# Mutating a minibinder against a Dyadobacter PIN-domain protein

The starting design is a helical minibinder of 75 residues that lies across a mostly helical face of its target, a predicted nucleic acid-binding protein from Dyadobacter that contains a PIN domain.

Target sequence: MRLFLDTNALLDHALERQTGQPLEIAYILFKARKDQIPVFISPGSLYTFVYIMSKNGIRGKALCARLEAYLSFLNISISDKSVFTKGMAAGFKDLEDAFQYATALGEHCDYLITSNVADFEPFAENIRILTPSQFVIKTLHKKPGIDF

Starting design: MIIMIEVLDEYEKTGDMGNTTFLEQLLIAMVAHGLAETEEEKERYKRIVLDVIEKKIIKAGKKYYFIDMIKEYFN

The predicted pose of the binder on its target:
Amino acid sequence: MRLFLDTNALLDHALERQTGQPLEIAYILFKARKDQIPVFISPGSLYTFVYIMSKNGIRGKALCARLEAYLSFLNISISDKSVFTKGMAAGFKDLEDAFQYATALGEHCDYLITSNVADFEPFAENIRILTPSQFVIKTLHKKPGIDF
Amino acid sequence: MIIMIEVLDEYEKTGDMGNTTFLEQLLIAMVAHGLAETEEEKERYKRIVLDVIEKKIIKAGKKYYFIDMIKEYFN
Repeated sequence: MRLFLDTNALLDHALERQTGQPLEIAYILFKARKDQIPVFISPGSLYTFVYIMSKNGIRGKALCARLEAYLSFLNISISDKSVFTKGMAAGFKDLEDAFQYATALGEHCDYLITSNVADFEPFAENIRILTPSQFVIKTLHKKPGIDF
Repeated sequence: MIIMIEVLDEYEKTGDMGNTTFLEQLLIAMVAHGLAETEEEKERYKRIVLDVIEKKIIKAGKKYYFIDMIKEYFN
């Protein structure tokens, strides 16, 4: 199985943003490392990550240590012109979401993990769109009542 | 990996990993453990992982199944 992590899910983990599901993302990342499940991000996610982390006052050595940890196991997808062209044709309202979707398809991901399924699900085909909690419960077969 | 090691060295001295969140501290320590080449380094980073769990996550009043799974992974 192959996972795609959207930019906001990555940021939710990094900033412990409670509007997302940071604990579920932490579990997914742990489980993926342990079981050698490949997790992908788009190339654009790193630029957004650095920008947002910098706006939150996280810079220099602290930022580099976090990036070093993520890059040690996350796969950065290769996005060529065809990925962007397919993304533009997919009918998304948000073009960044469209590019992430097309990148996930190009990497043959089975799941796109996002805190906002509504941004992807109406436009997405041939990939499952799940929240971190939905992925943990439905795909990793964890029983209800785990602390989310 | 050199920058992660420096951050973990500082954590052992001060209990502080700079401007990082609890989940990132756990991630950094677990990644360093996985990449460690000697048994001394693996044991050192294992101790840091368990320390982050006990002093940060559990102190915040959280106990959930992935903590137990991490402890089982390390035996």

The binder's first helix meets target Lys61, Ala65 and Glu68. Its second helix and the preceding loop cover the middle of the site, including target His13, Glu16, Arg66 and Phe73, while its fourth helix rests against target Tyr27 and Phe30. All structures and binding changes described here are computed predictions, not experimental observations.

Each mutant is built on and compared with the baseline, the best design up to that point.

## Glu24Tyr + Lys62His

What does Glu24Tyr + Lys62His do to complex formation?

It is predicted to have little effect, so the starting design remains the baseline. Binder position 24 gives up its salt bridge to target Arg66, but the tyrosine still lies against that arginine and reaches Ala65, which may compensate. Binder position 62 only grazes the target's tail in either form.

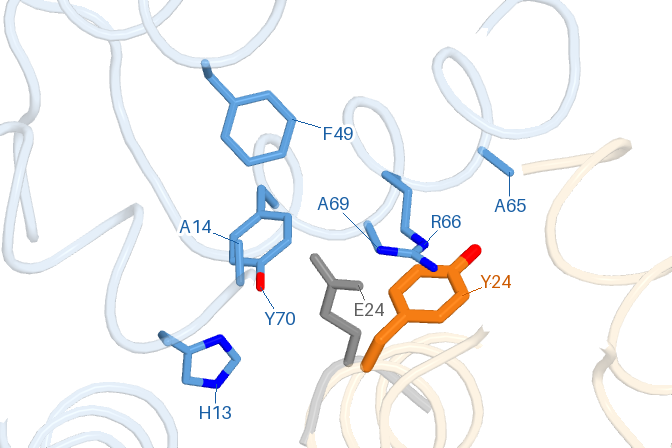
Glu24Tyr, with the old side chain in gray, the new one in orange and target residues, including Ala14, Ala65 and Arg66, in blue. Only one of the repeated predictions is pictured each time, with dashes for its possible hydrogen bonds; some don't hold up in repeat predictions, and the text doesn't count them.

## Ile3Tyr

Is Ile3Tyr one to keep or to cut?

Keep: predicted binding improves greatly, and this mutant becomes the baseline. In the binder's first helix, tyrosine retains the isoleucine's contacts with target Lys61, Cys64 and Ala65 and also rests against Glu68. The larger ring probably covers this helix surface more fully, outweighing a lost backbone hydrogen bond from binder Met1.

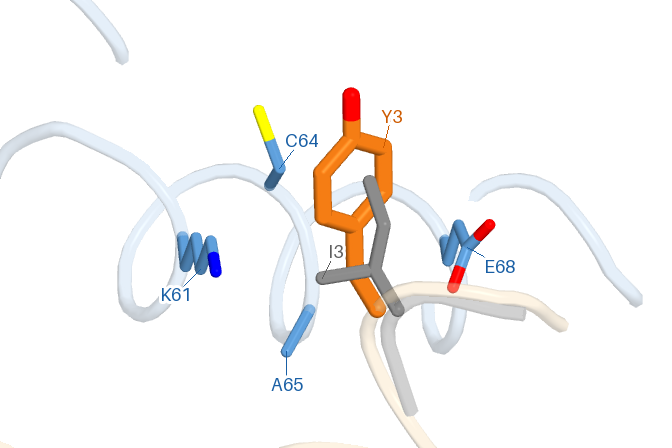
Ile3Tyr beside target Lys61, Cys64, Ala65 and Glu68.

## Ile28Val + Val31Ile

Does binding survive Ile28Val + Val31Ile intact?

No, it is predicted to weaken sharply, and the pair is dropped. In the binder's second helix, the shorter Val28 leaves target Ala65 and only brushes Ala69, while the longer Ile31 keeps target Ala69 and Phe73 but loses Arg33. The fit seems sensitive to where a methyl group sits, though neither mutation can be blamed alone.

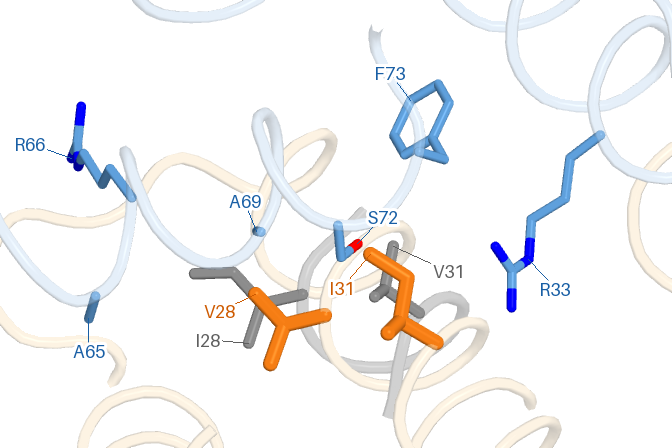
Ile28Val + Val31Ile near target Arg33, Ala65, Ala69 and Phe73.

## Glu6Arg

How is binding affected by Glu6Arg?

Negatively, by prediction, so Glu6 stays. This glutamate in the binder's first helix forms a salt bridge with target Lys61. Arginine puts a positive charge beside that lysine, probably turning attraction into repulsion.

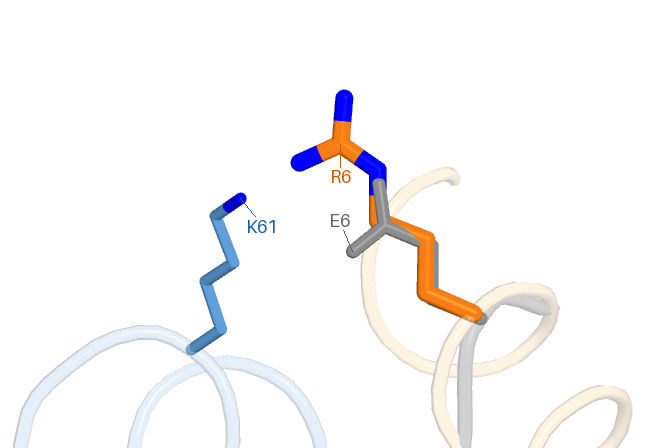
Glu6Arg beside target Lys61.

## Phe22Ile + Tyr65Phe

Does Phe22Ile + Tyr65Phe improve complementarity at the interface?

Yes, modelled binding improves, and both mutations join the baseline. Without its hydroxyl, the ring at binder loop position 65 moves from target Pro144 and Phe148 to target Leu23, Glu24 and Tyr27, a patch that may suit a less polar side chain. Binder position 22 keeps its backbone hydrogen bond to target Glu16. The gain cannot be assigned to either mutation separately.

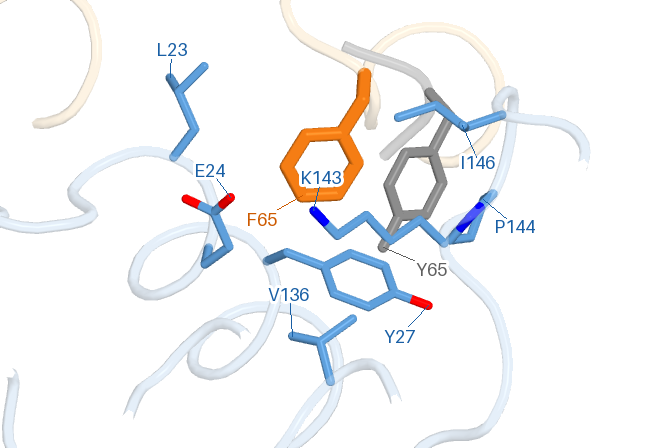
Tyr65Phe among target Leu23, Glu24, Tyr27 and Pro144.

## Leu23Phe

What should Leu23Phe mean for complex formation?

Complex formation is predicted to be strongly disfavoured, and leucine is retained. Binder Leu23, early in the second helix, nestles among target His13, Glu16, Pro22, Leu23 and Ala26. Phenylalanine touches the same residues, while binder Tyr64 loses a hydrogen bond to target Glu16. These contacts hardly explain so large a drop; the rigid ring may fit the pocket poorly.

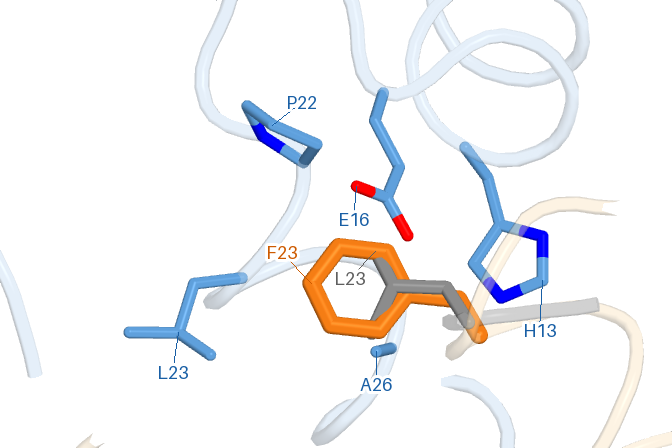
Leu23Phe among target His13, Glu16, Pro22, Leu23 and Ala26.

## Thr21Met + Ile22His

What is the call on Thr21Met + Ile22His?

Cut: binding is expected to worsen. In the binder's loop, methionine still touches target Leu15 and Glu16 but lacks the hydroxyl that bonds to the backbone of Ala14. Binder His22 keeps the backbone bond to target Glu16, while binder Phe65 slips away from target Leu23 and Glu24. Either loss could matter, and either mutation could be responsible.

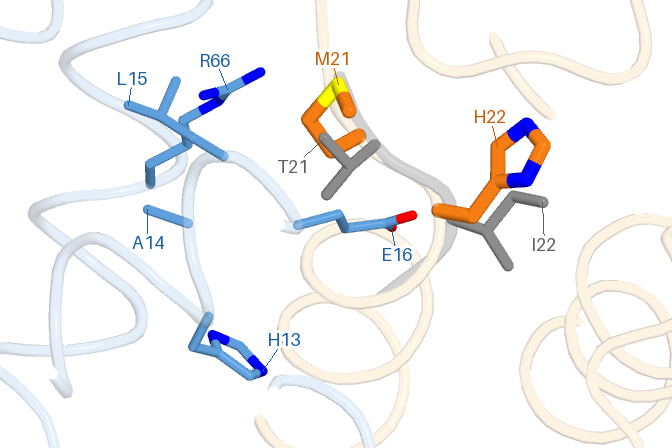
Thr21Met + Ile22His near target Ala14, Leu15 and Glu16.

## Glu24Phe + Met69Phe

Does binding hold up under Glu24Phe + Met69Phe?

Yes, it is predicted to stay about level, and the baseline stands. Binder Phe24 gives up the salt bridge to target Arg66 but lies against that residue and Ala69. In the fourth helix, binder Phe69 keeps target Tyr27, Phe30 and Lys31 and adds Lys34. Both mutations may be neutral, or their effects may cancel.

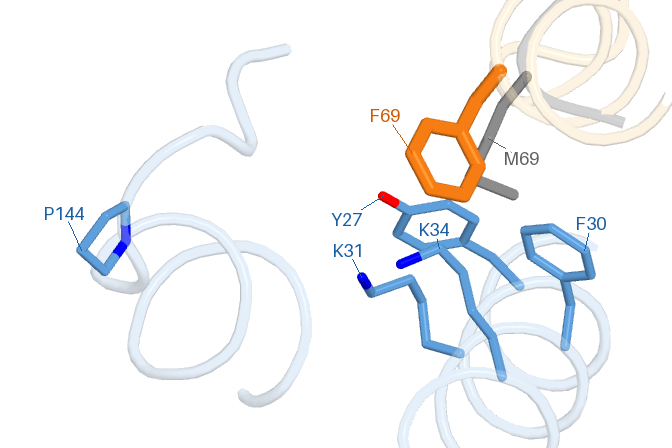
Met69Phe beside target Tyr27, Phe30, Lys31 and Lys34.

## Asn19Arg + Leu23Phe

How does binding respond to Asn19Arg + Leu23Phe?

Very badly, according to the prediction, and neither mutation is kept. In the binder's loop, Arg19 adds a hydrogen bond to the backbone of target Asn56 and a contact with Ile58. Binder positions 22 and 23, however, lose their backbone bonds to target Glu16. Leu23Phe is very damaging alone, making it the likely cause.

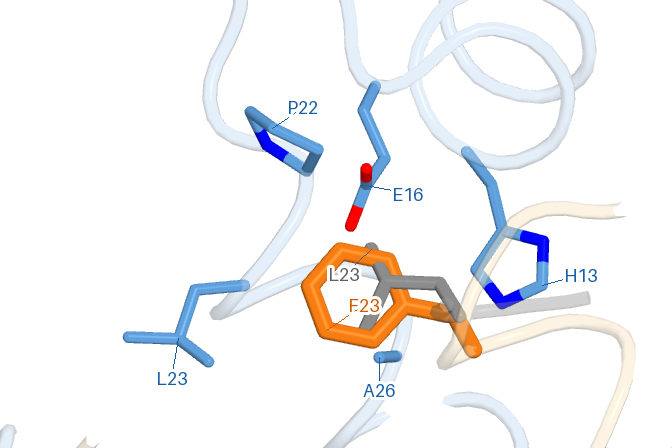
Leu23Phe with target His13, Glu16, Pro22, Leu23 and Ala26.

## Leu23Ser

Does Leu23Ser make the surfaces a better match?

No, computed binding is far worse, so leucine stays. Serine makes new hydrogen bonds to target His13 and Glu16 but no longer reaches target Leu23 or Ala26. Polar bonds at the rim apparently cannot replace a hydrophobic side chain that fills the pocket.

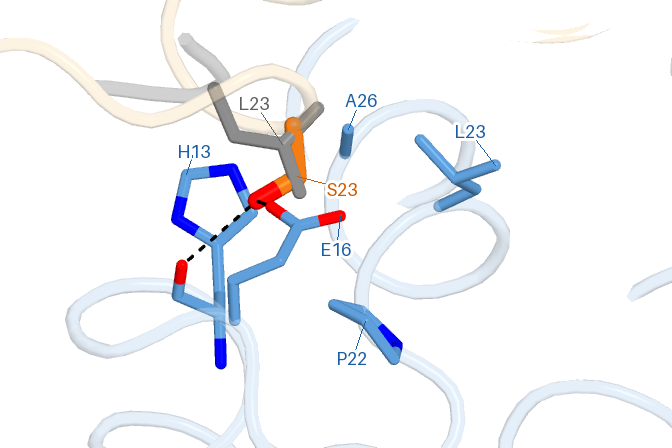
Leu23Ser among target His13, Glu16, Pro22, Leu23 and Ala26.

## Glu6His

How should complex formation change with Glu6His?

It is predicted to be essentially unaffected, and the baseline is unchanged. Histidine loses the salt bridge and scarcely reaches target Lys61. The bridge therefore looks dispensable, suggesting that arginine's penalty at this position comes mainly from its positive charge.

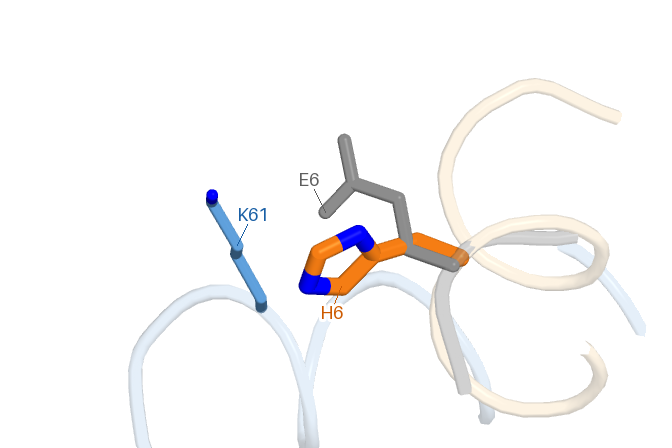
Glu6His beside target Lys61.

## Leu27Gln

Is the verdict on Leu27Gln keep, cut or indifferent?

Indifferent: predicted binding is flat, and Leu27 remains. Midway along the binder's second helix, glutamine keeps target His13, Tyr70 and Phe73, loses Ala69 and gains a hydrogen bond to Arg33. That polar partner may offset the loss of hydrophobic contact.

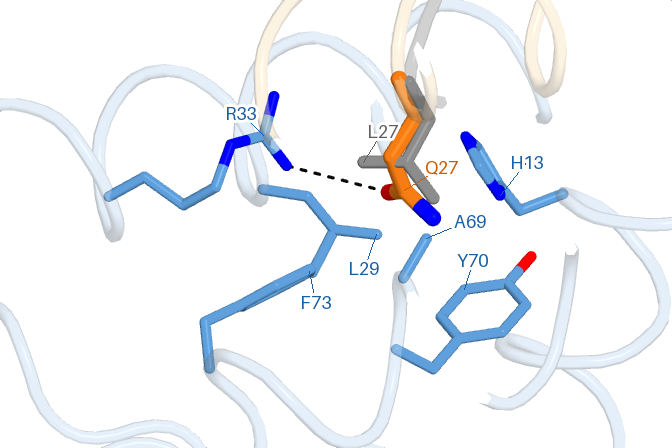
Leu27Gln among target His13, Arg33, Ala69, Tyr70 and Phe73.

## Met69His

Does binding come through Met69His intact?

Yes, it is modelled as about the same, so the baseline holds. Histidine stays against target Tyr27 but exchanges Phe30 and Lys31 for contact and a hydrogen bond with target Lys142. The trade appears roughly even.

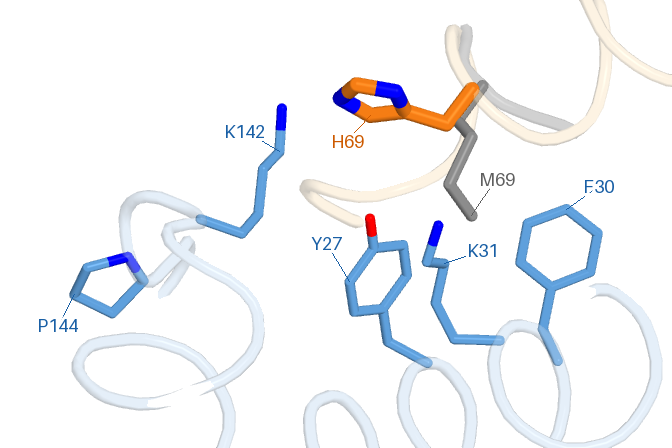
Met69His near target Tyr27, Phe30, Lys31 and Lys142.

## Thr21Asn + Phe65Trp

How is binding affected by Thr21Asn + Phe65Trp?

Hardly at all, by prediction, and neither mutation is carried forward. Binder Asn21 bonds to the backbone of target His13 and Ala14 but leaves Leu15 and Glu16. Binder Trp65 adds target Val136, Pro144 and a hydrogen bond to target Glu24. These gains may be offset as binder positions 22 and 23 lose their backbone bonds to target Glu16.

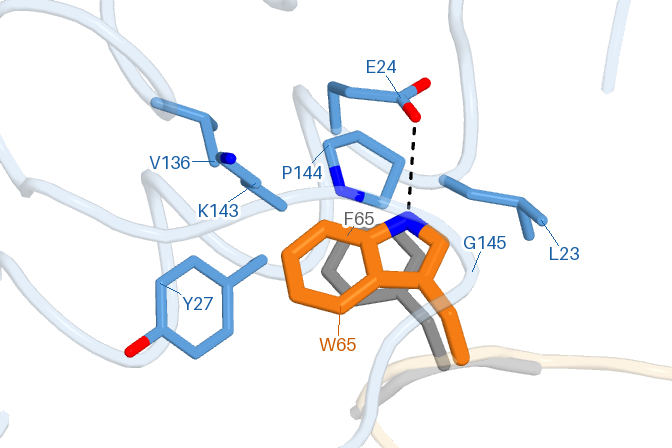
Phe65Trp among target Leu23, Glu24, Tyr27, Val136 and Pro144.

## Leu23Phe + Ile70Trp

Does Leu23Phe + Ile70Trp improve the fit to the target?

No, predicted binding falls steeply, and the pair is discarded. Binder Phe23 loses the backbone bond to target Glu16, and binder Leu27 parts from target His13. In the fourth helix, binder Trp70 touches only target Phe30, as isoleucine does. Leu23Phe is again the probable cause, leaving the tryptophan's own effect unknown.

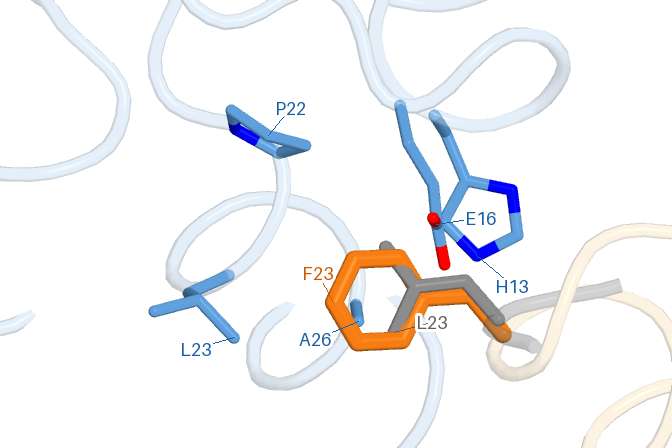
Leu23Phe beside target His13, Glu16, Pro22, Leu23 and Ala26.

## Met69Glu

What is the outlook for complex formation with Met69Glu?

It is predicted to be favoured, and the mutation enters the baseline. Glutamate still lies against target Tyr27 and Phe30, and adds a hydrogen bond to that tyrosine and salt bridges to target Lys31 and Lys142. Since histidine here brings no gain, a negative charge between the lysines is the likely advantage.

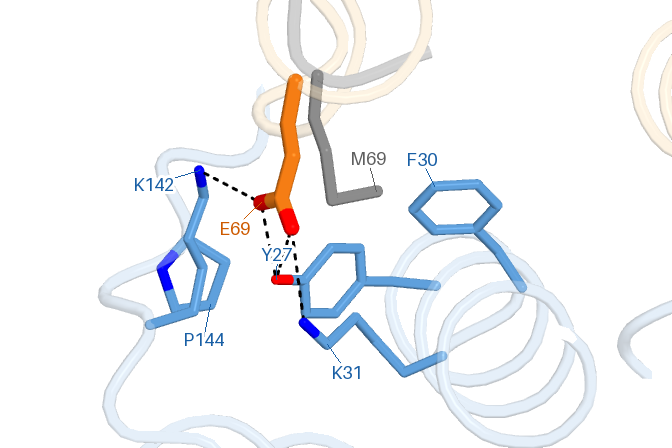
Met69Glu among target Tyr27, Phe30, Lys31 and Lys142.

## Glu24Asp

Does Glu24Asp earn a keep, a cut or a shrug?

A shrug: computed binding is flat, so binder Glu24 stays. Aspartate preserves both the contact with target Ala14 and the salt bridge to target Arg66, so the shorter acid seems to serve equally well.

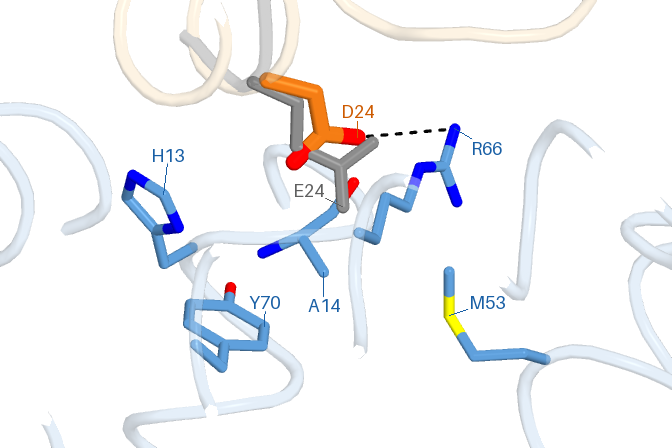
Glu24Asp near target His13, Ala14 and Arg66.

## The design with Ile3Tyr + Phe22Ile + Tyr65Phe + Met69Glu

The best design in the series carries these four mutations. It is predicted to bind far better than the start, and its interface is modelled with confidence.

Final sequence: MIYMIEVLDEYEKTGDMGNTTILEQLLIAMVAHGLAETEEEKERYKRIVLDVIEKKIIKAGKKYFFIDEIKEYFN

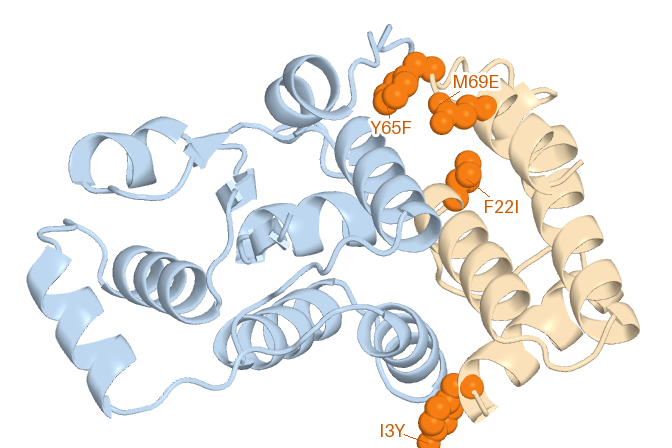
The whole final complex, with the target in pale blue, the binder in pale orange and the side chains that differ from the start as orange spheres.

## What does this target want from a binder?

At the centre, the predictions favour a medium-sized aliphatic side chain at binder position 23, where leucine far outperforms both phenylalanine and serine. Further along that helix, they favour Ile28 with Val31 over the swapped pair. In the preceding loop, binder position 21 may benefit from a side chain that can hydrogen bond to the target backbone, though it is only changed in double mutants.

On one flank, the predictions favour tyrosine at binder position 3, spread over the target helix from Lys61 to Glu68. On the other, they favour glutamate at binder position 69, between target Lys31 and Lys142, and binder Phe65 when introduced with Ile22. Binder positions 24 and 27 look more tolerant, accepting aspartate and glutamine respectively.

The changes to avoid, on these predictions, are a bulky ring or small polar residue at binder position 23, swapping the side chains at 28 and 31, and a positive charge at position 6 beside target Lys61.